# Mutating a nanobody against XisI

The target is the XisI protein of Cuspidothrix issatschenkoi.

Target sequence: MDRIETYRNMIRNALKSYLDISYANANIRNRAAFDSESDQYLIISEGWAEKKHLHSCLIHIEIINGKVWIQCDNTEYGVANELMQSGIPKEDIVLGFHEPNVRQYTGFAVA

Starting nanobody, numbered sequentially rather than by an antibody scheme: EVQLVESGGGVVQPGGSLRLSCVASRIIFGLYKVAWYRQTPGNQRDWLATIPSRRLTIYADSVKGRFTVSRDNAKNTVYLQMNSLRPEDTALYYCRDLAQFYWGQGTLVTVSS

Here is the predicted structure of the unmutated complex.
């Protein structure tokens, strides 16, 4: 299995664990949308709190030029930490939710 | 809808300290990825500090060693502790949710003798 396909599997496995999360006081479900042709990996939180429709991105990961870009991560522990523990080197992870000139301070790749 | 509310600003003498708070008005998804910025009139907002994960905080060089970001999970509140304040720290201070990219309204800090 080549390096990028290994990363795809690690991303899918890490994100699947978020599908079972329950939210207090709201009828909300996490839903996955994984597309390996474009390398888009999303968890969307969707549902209702009383009269308010809730729809937001929980996690958005892309693979761009052989690196794993975390474009959105609304988790306490941090998806980057999960991916590192799975074996993705930090040099191949970009915290894309930071503006470009902040990324040098993160310890992850800048691009 | 989610609104971020900053508080704790005020007037302080040089060398003094303030603690700013950032609270979300509705906490369904958690407030985990928060950045602090500040803005002086006529300028863009400058990044100061971020909590990108539970065990990592990062700081701009201009505030490293003087400012500390922390989070109280029980209150779902993020704090900016500002020590050794200088007149150039006078600004409107904002928190920003980096998951949904919301801004707060800002809280004013004035450092003057």

Every structure and outcome here comes from computation, not from an assay.

## 1. P52Y

Binder P52, in CDR2, rests against target F97. How is P52Y predicted to fare against the starting design?

It fares better and becomes the running best. The tyrosine packs against target D73, G78, A80, L95 and F97, and hydrogen-bonds to D73 and the backbone of V79 and A80. Its reach and hydroxyl probably outweigh a lost salt bridge between binder K33 and target D73.

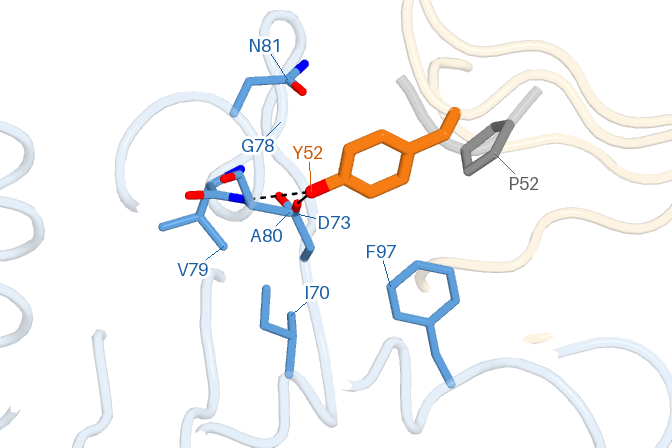
P52Y, with the old side chain gray, the new one orange, and target residues including D73, A80 and F97 blue. Each close-up shows one of several predicted models, with close polar atoms joined by dashes; only those that persist from model to model count as bonds in the text.

## 2. S53T

Binder S53 hydrogen-bonds to target N81. Does S53T show enhanced predicted affinity over the running best?

No, diminished, so serine stays. Threonine only grazes target Y77 and N81; its extra methyl may spoil the hydrogen-bond geometry.

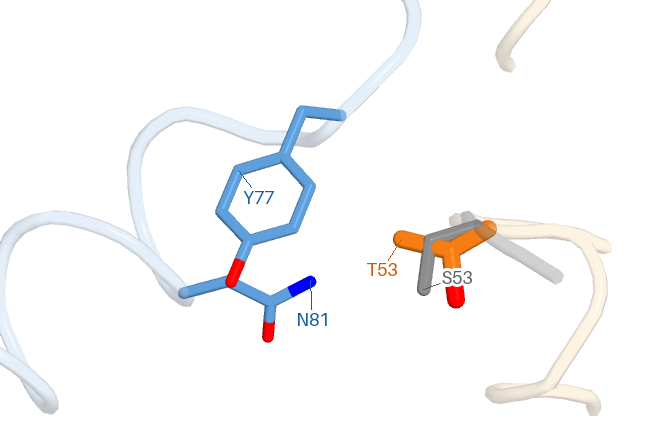
S53T beside target Y77 and N81.

## 3. F29W, Y32M, T50Q

Binder F29 touches target Y23, S45, S56, L58 and N74. Binder Y32 lies along target N74–E76, and T50 hydrogen-bonds to target H98. Can these mutations be expected to benefit binding?

No, they are strongly detrimental and are dropped. The complex cannot be modelled reliably, and no single mutation can be blamed.

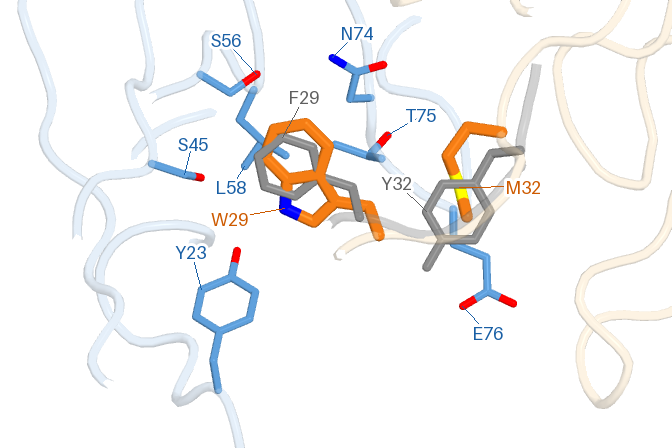
F29W and Y32M with target residues including Y23, L58 and N74–E76.

## 4. T50N, Y52L, Y59M

Binder T50 bonds to target H98, Y52 sits between target D73 and F97, and Y59 brushes target Y105. How does this mutant fare in the prediction?

Far worse, and the running best stands. N50 keeps the bond to target H98, but L52 touches only that histidine. Losing tyrosine's hydrogen bonds is a plausible cause, though not isolated here.

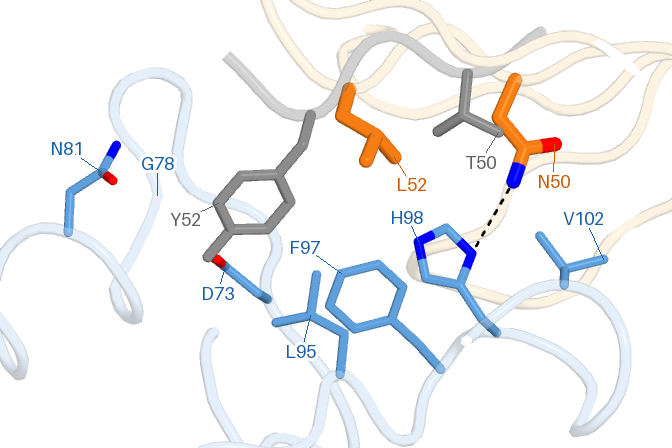
Y52L and T50N with target residues including D73, F97 and H98.

## 5. T50S, Y59W, L98A

Binder L98, in CDR3, covers target F97 and H98, while T50 bonds to target H98 and Y59 skims target Y105. Is predicted affinity enhanced?

No, it is diminished, and the mutant is set aside. S50 loses the hydrogen bond, A98 reaches only target F97, and W59 stays peripheral. The two smaller residues may leave target H98 poorly supported.

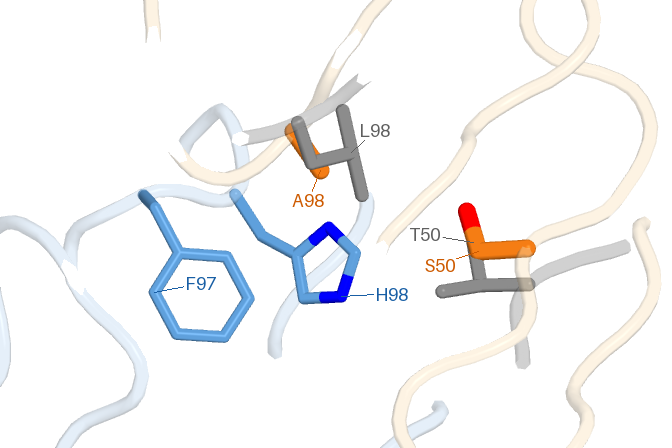
L98A and T50S beside target F97 and H98.

## 6. Y52G, I58G, L98E

Binder Y52 and L98 both meet target F97, and I58 leans on target Y105 and T106. Are these mutations predicted to benefit engagement?

No, they are highly detrimental, and none is kept. No dependable binding arrangement emerges. Removing two side chains while placing a charge beside an aromatic ring probably costs too much nonpolar packing.

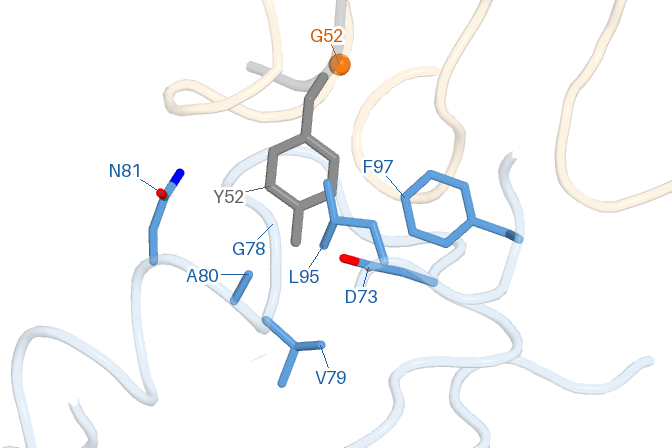
Y52G laid onto the earlier design's pose, with target residues including D73, A80 and F97.

## 7. A99S

Binder A99 sits against target N74. How is A99S expected to compare with the running best?

It fares worse, so alanine remains. Serine hydrogen-bonds to target N74 and the D73 backbone, while binder K33 switches its backbone partner from target T75 to D73. The new bonds may not repay the cost of stripping water from a hydroxyl.

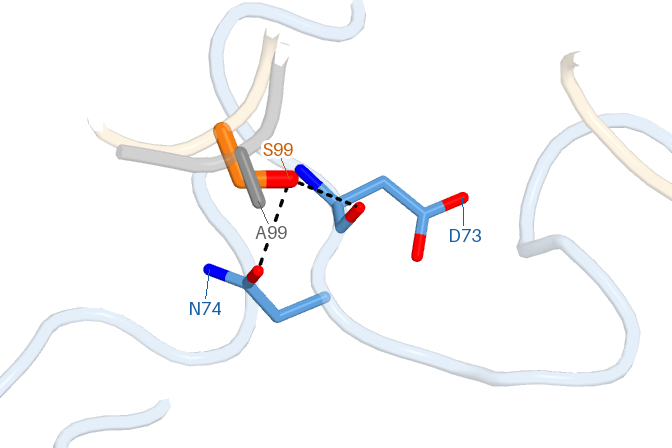
A99S beside target D73 and N74.

## 8. G30R, S53R, L56F

Binder G30 has no consistent partner, S53 bonds to target N81, and L56 touches target F108. Does this mutant gain predicted affinity?

No, it loses a great deal and is discarded. Its placement on the target is uncertain. Three larger side chains might cause crowding, but no contacts confirm this.

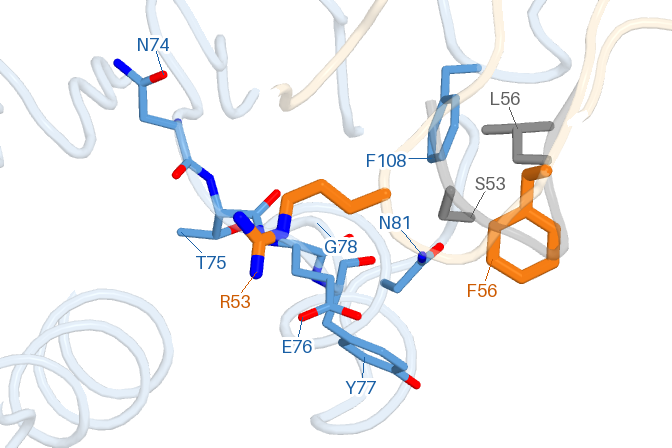
S53R and L56F laid onto the earlier design's pose, with target residues including Y77, N81 and F108.

## 9. L98G

Binder L98 packs against target F97 and H98. Can L98G be regarded as beneficial for modelled binding?

No, it is severely detrimental, and leucine stays. The prediction yields no trustworthy complex. This lone mutation suggests that leucine's packing matters, although glycine may also loosen CDR3.

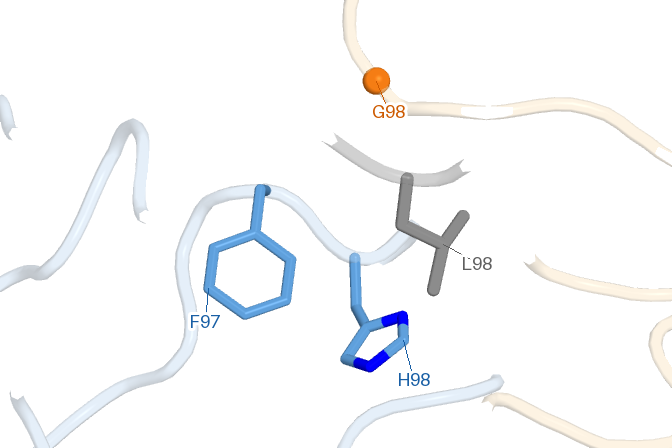
L98G beside target F97 and H98.

## 10. Y32K, K33H, Y59L

Binder Y32 lines target N74–E76, K33 touches target D73 and bonds to the T75 backbone, and Y59 grazes target Y105. How is this mutant predicted to fare?

It fares better, and all three mutations carry forward. K32 keeps tyrosine's partners, H33 bonds to the backbone of target D73, and L59 remains marginal. Binder E1 gains a salt bridge with target K52. Lysine may suit the acidic surroundings of target E76, but the credit cannot be apportioned.

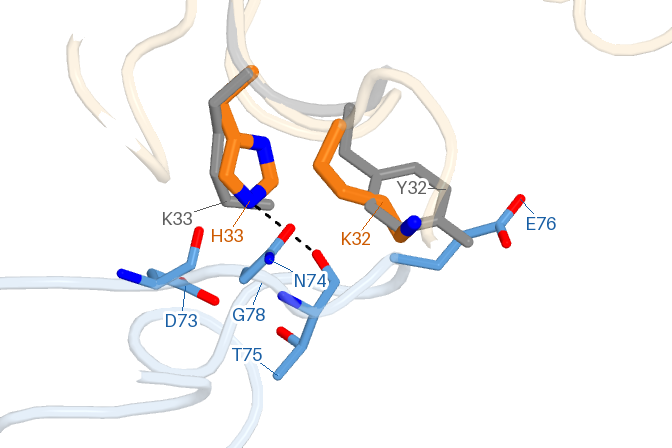
Y32K and K33H with target D73–E76 and G78.

## 11. A99L

Binder A99 still contacts target N74. Does A99L enhance computed affinity?

No, it greatly diminishes it, so alanine is retained. The binder can no longer be placed with confidence. Since serine also lost ground, there may be little room beyond a methyl group.

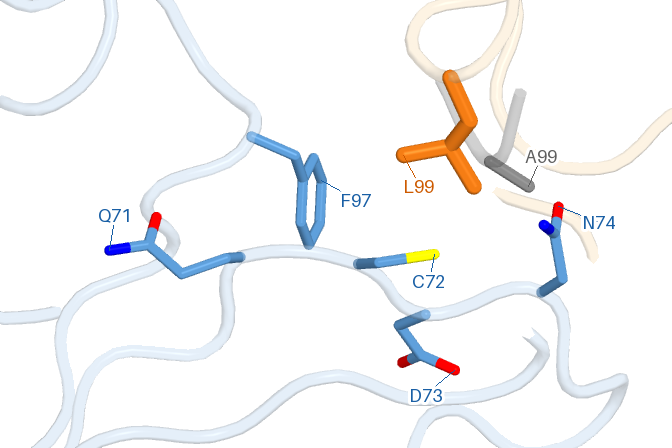
A99L with target Q71–N74 and F97.

## 12. I28L

Binder I28, in CDR1, rests on target L54. Is I28L expected to benefit engagement?

No, it is inconsequential, and the running best is unchanged. Leucine also contacts target L54, suggesting that either hydrophobic isomer serves.

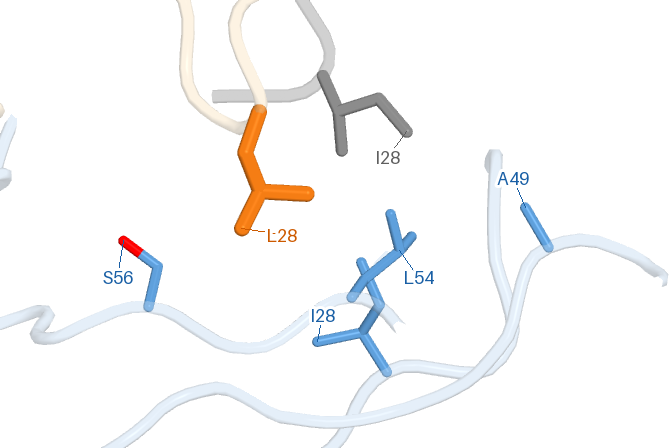
Binder I28L with target residues including A49, L54 and S56.

## 13. Y52M, L59W, Q100N

In the running best, binder Y52 packs against target F97, while L59 and Q100 skim target Y105 and N74, respectively. How does this mutant compare in the prediction?

It fares worse and is dropped. M52 contacts target H98 instead, N100 bonds to target N74, and W59 adds little. Losing tyrosine may outweigh the new bond, though the effects are not separated.

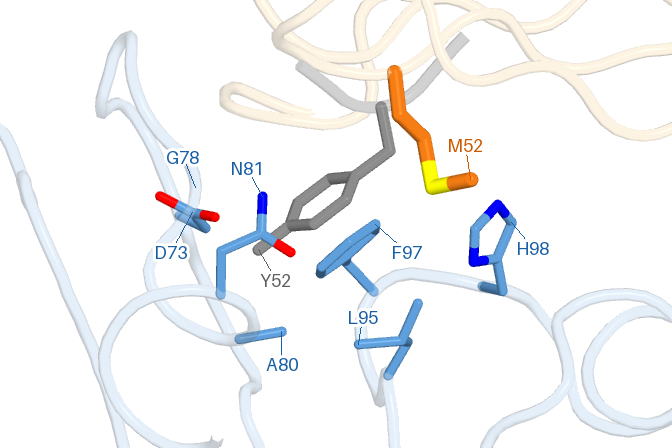
Y52M with target residues including D73, F97 and H98.

## 14. F101Q

Binder F101 lies against target F97. Does F101Q show enhanced predicted affinity?

Yes, enhanced, making it the running best. Glutamine hydrogen-bonds to the backbone of target F97. From this position, satisfying a polar backbone group seems worth more than aromatic packing.

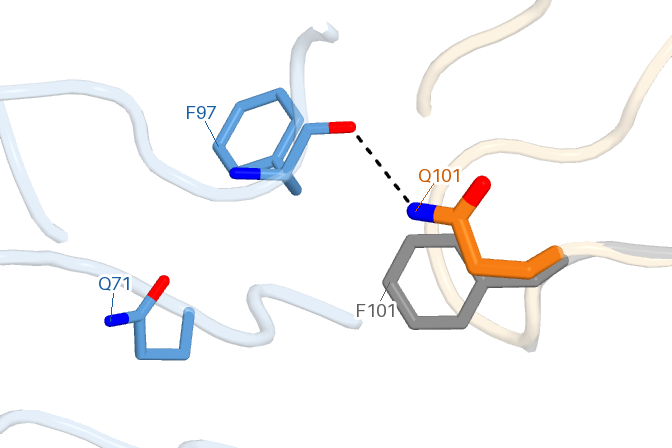
F101Q beside target Q71 and F97.

## 15. I28M, F29L, L98Q

Binder I28 touches target L54, F29 meets target Y23, S45 and L58, and L98 contacts target F97. Are these mutations beneficial for predicted binding?

No, they are very detrimental and are left behind. M28 adds target I28 and S45, L29 trades target S45 for N74, and Q98 still meets target F97. These contacts do not explain so large a loss, though a polar amide may replace leucine poorly.

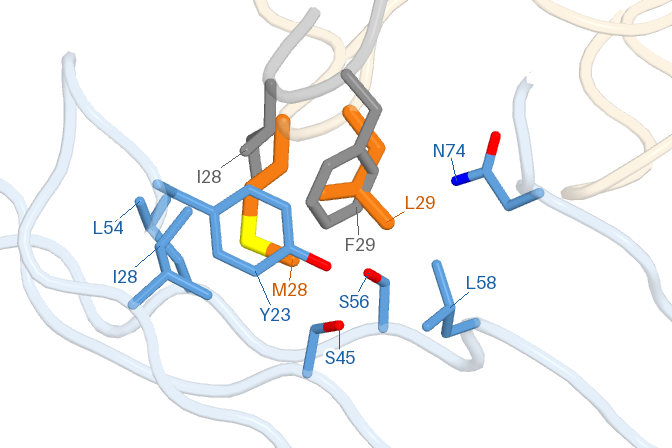
F29L and I28M with target residues including Y23, S45, L54 and L58.

## 16. G30H, T57Q, L59Y

Binder G30 and T57 lack stable partners, and L59 brushes target Y105. How is this mutant expected to fare?

It fares better and becomes the running best. H30 hydrogen-bonds to target E76, while Q57 and Y59 make little or no contact. The binder also shifts, gaining bonds from K32, H33 and T50 to target N74, the T75 backbone and H98, respectively. This wider polar network may explain the gain, but no mutation is tested alone.

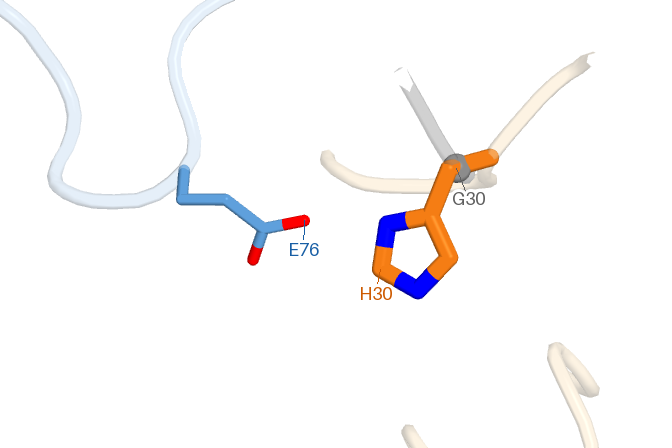
G30H beside target E76.

## 17. K32F

Binder K32 runs along target N74–E76 and hydrogen-bonds to N74. Does K32F enhance predicted affinity?

No, it sharply diminishes it, so lysine stays. Phenylalanine touches the same residues without the bond, and binder T50 and Y52 lose their bonds to target H98 and D73. This stretch appears to want a polar partner, which both lysine and the original tyrosine provide.

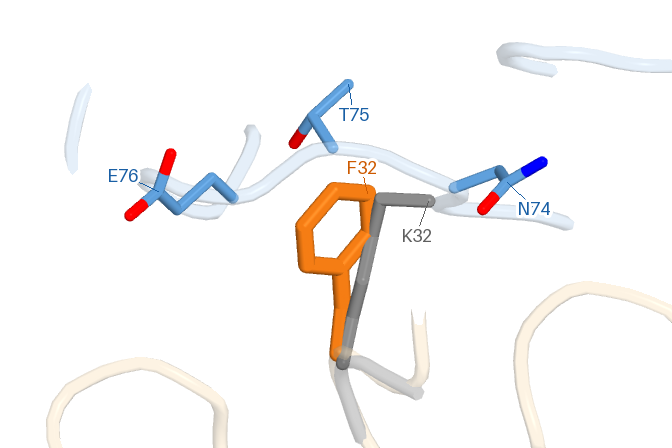
K32F beside target N74, T75 and E76.

## 18. T50S, L98T, A99V

Binder T50 bonds to target H98, L98 covers target F97 and H98, and A99 meets target N74. Can these mutations be expected to help binding?

No, they are strongly detrimental and are not kept. S50 loses its bond, T98 reaches only target F97, and V99 touches target D73 and N74. Poorer support for target H98 and crowding at binder position 99 could both contribute.

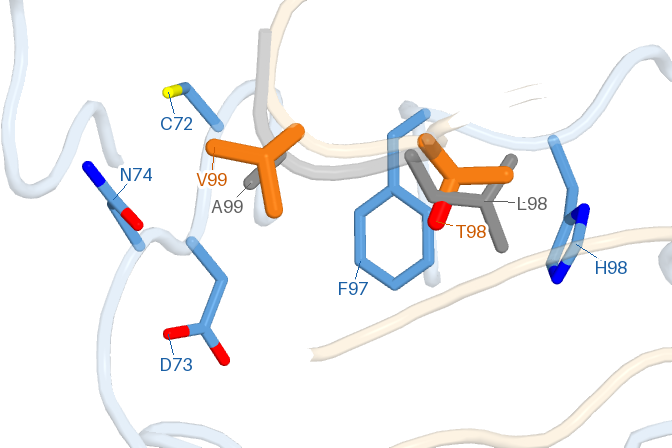
A99V and L98T with target C72–N74, F97 and H98.

## The overall best

Mutant 16 is predicted to be far better than the start, with a confidently modelled interface. It carries G30H, Y32K, K33H, P52Y, T57Q and F101Q; position 59 has returned to tyrosine.

Final sequence: EVQLVESGGGVVQPGGSLRLSCVASRIIFHLKHVAWYRQTPGNQRDWLATIYSRRLQIYADSVKGRFTVSRDNAKNTVYLQMNSLRPEDTALYYCRDLAQQYWGQGTLVTVSS

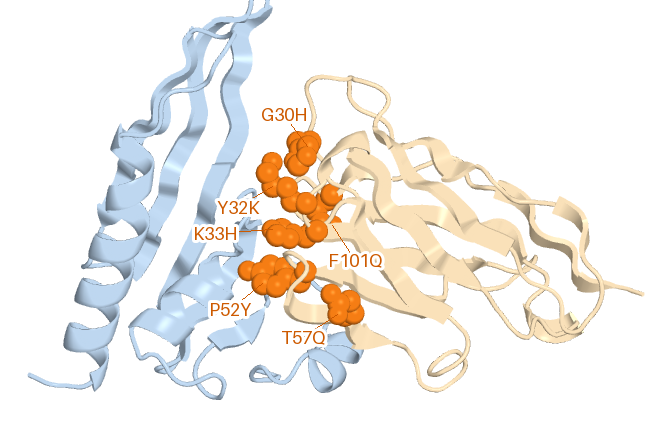
The final complex, with the target pale blue, the binder pale orange, and side chains that differ from the start as orange spheres.

## What XisI wants from a binder

Along target D73–N81, the predictions favor hydrogen-bonding partners: tyrosine at binder position 52, serine at 53 and lysine at 32. Histidines at 30 and 33 fit too, though each arrives with other mutations. Binder R71 adds a salt bridge to target E76.

Around target F97–E99, they favor hydrophobic leucine at binder position 98, threonine at 50 to bond with target H98, and glutamine at 101 to reach the backbone. Binder Y37 and R96 engage target E99, while binder W47 and I58 pack against the helix bearing target Y105.

The predictions argue against shrinking binder L98 or making it polar, enlarging A99, replacing Y52, branching at 53, or putting phenylalanine at 32. An added hydrogen bond is not enough by itself: F101Q and A99S both bring new ones, with opposite predicted outcomes.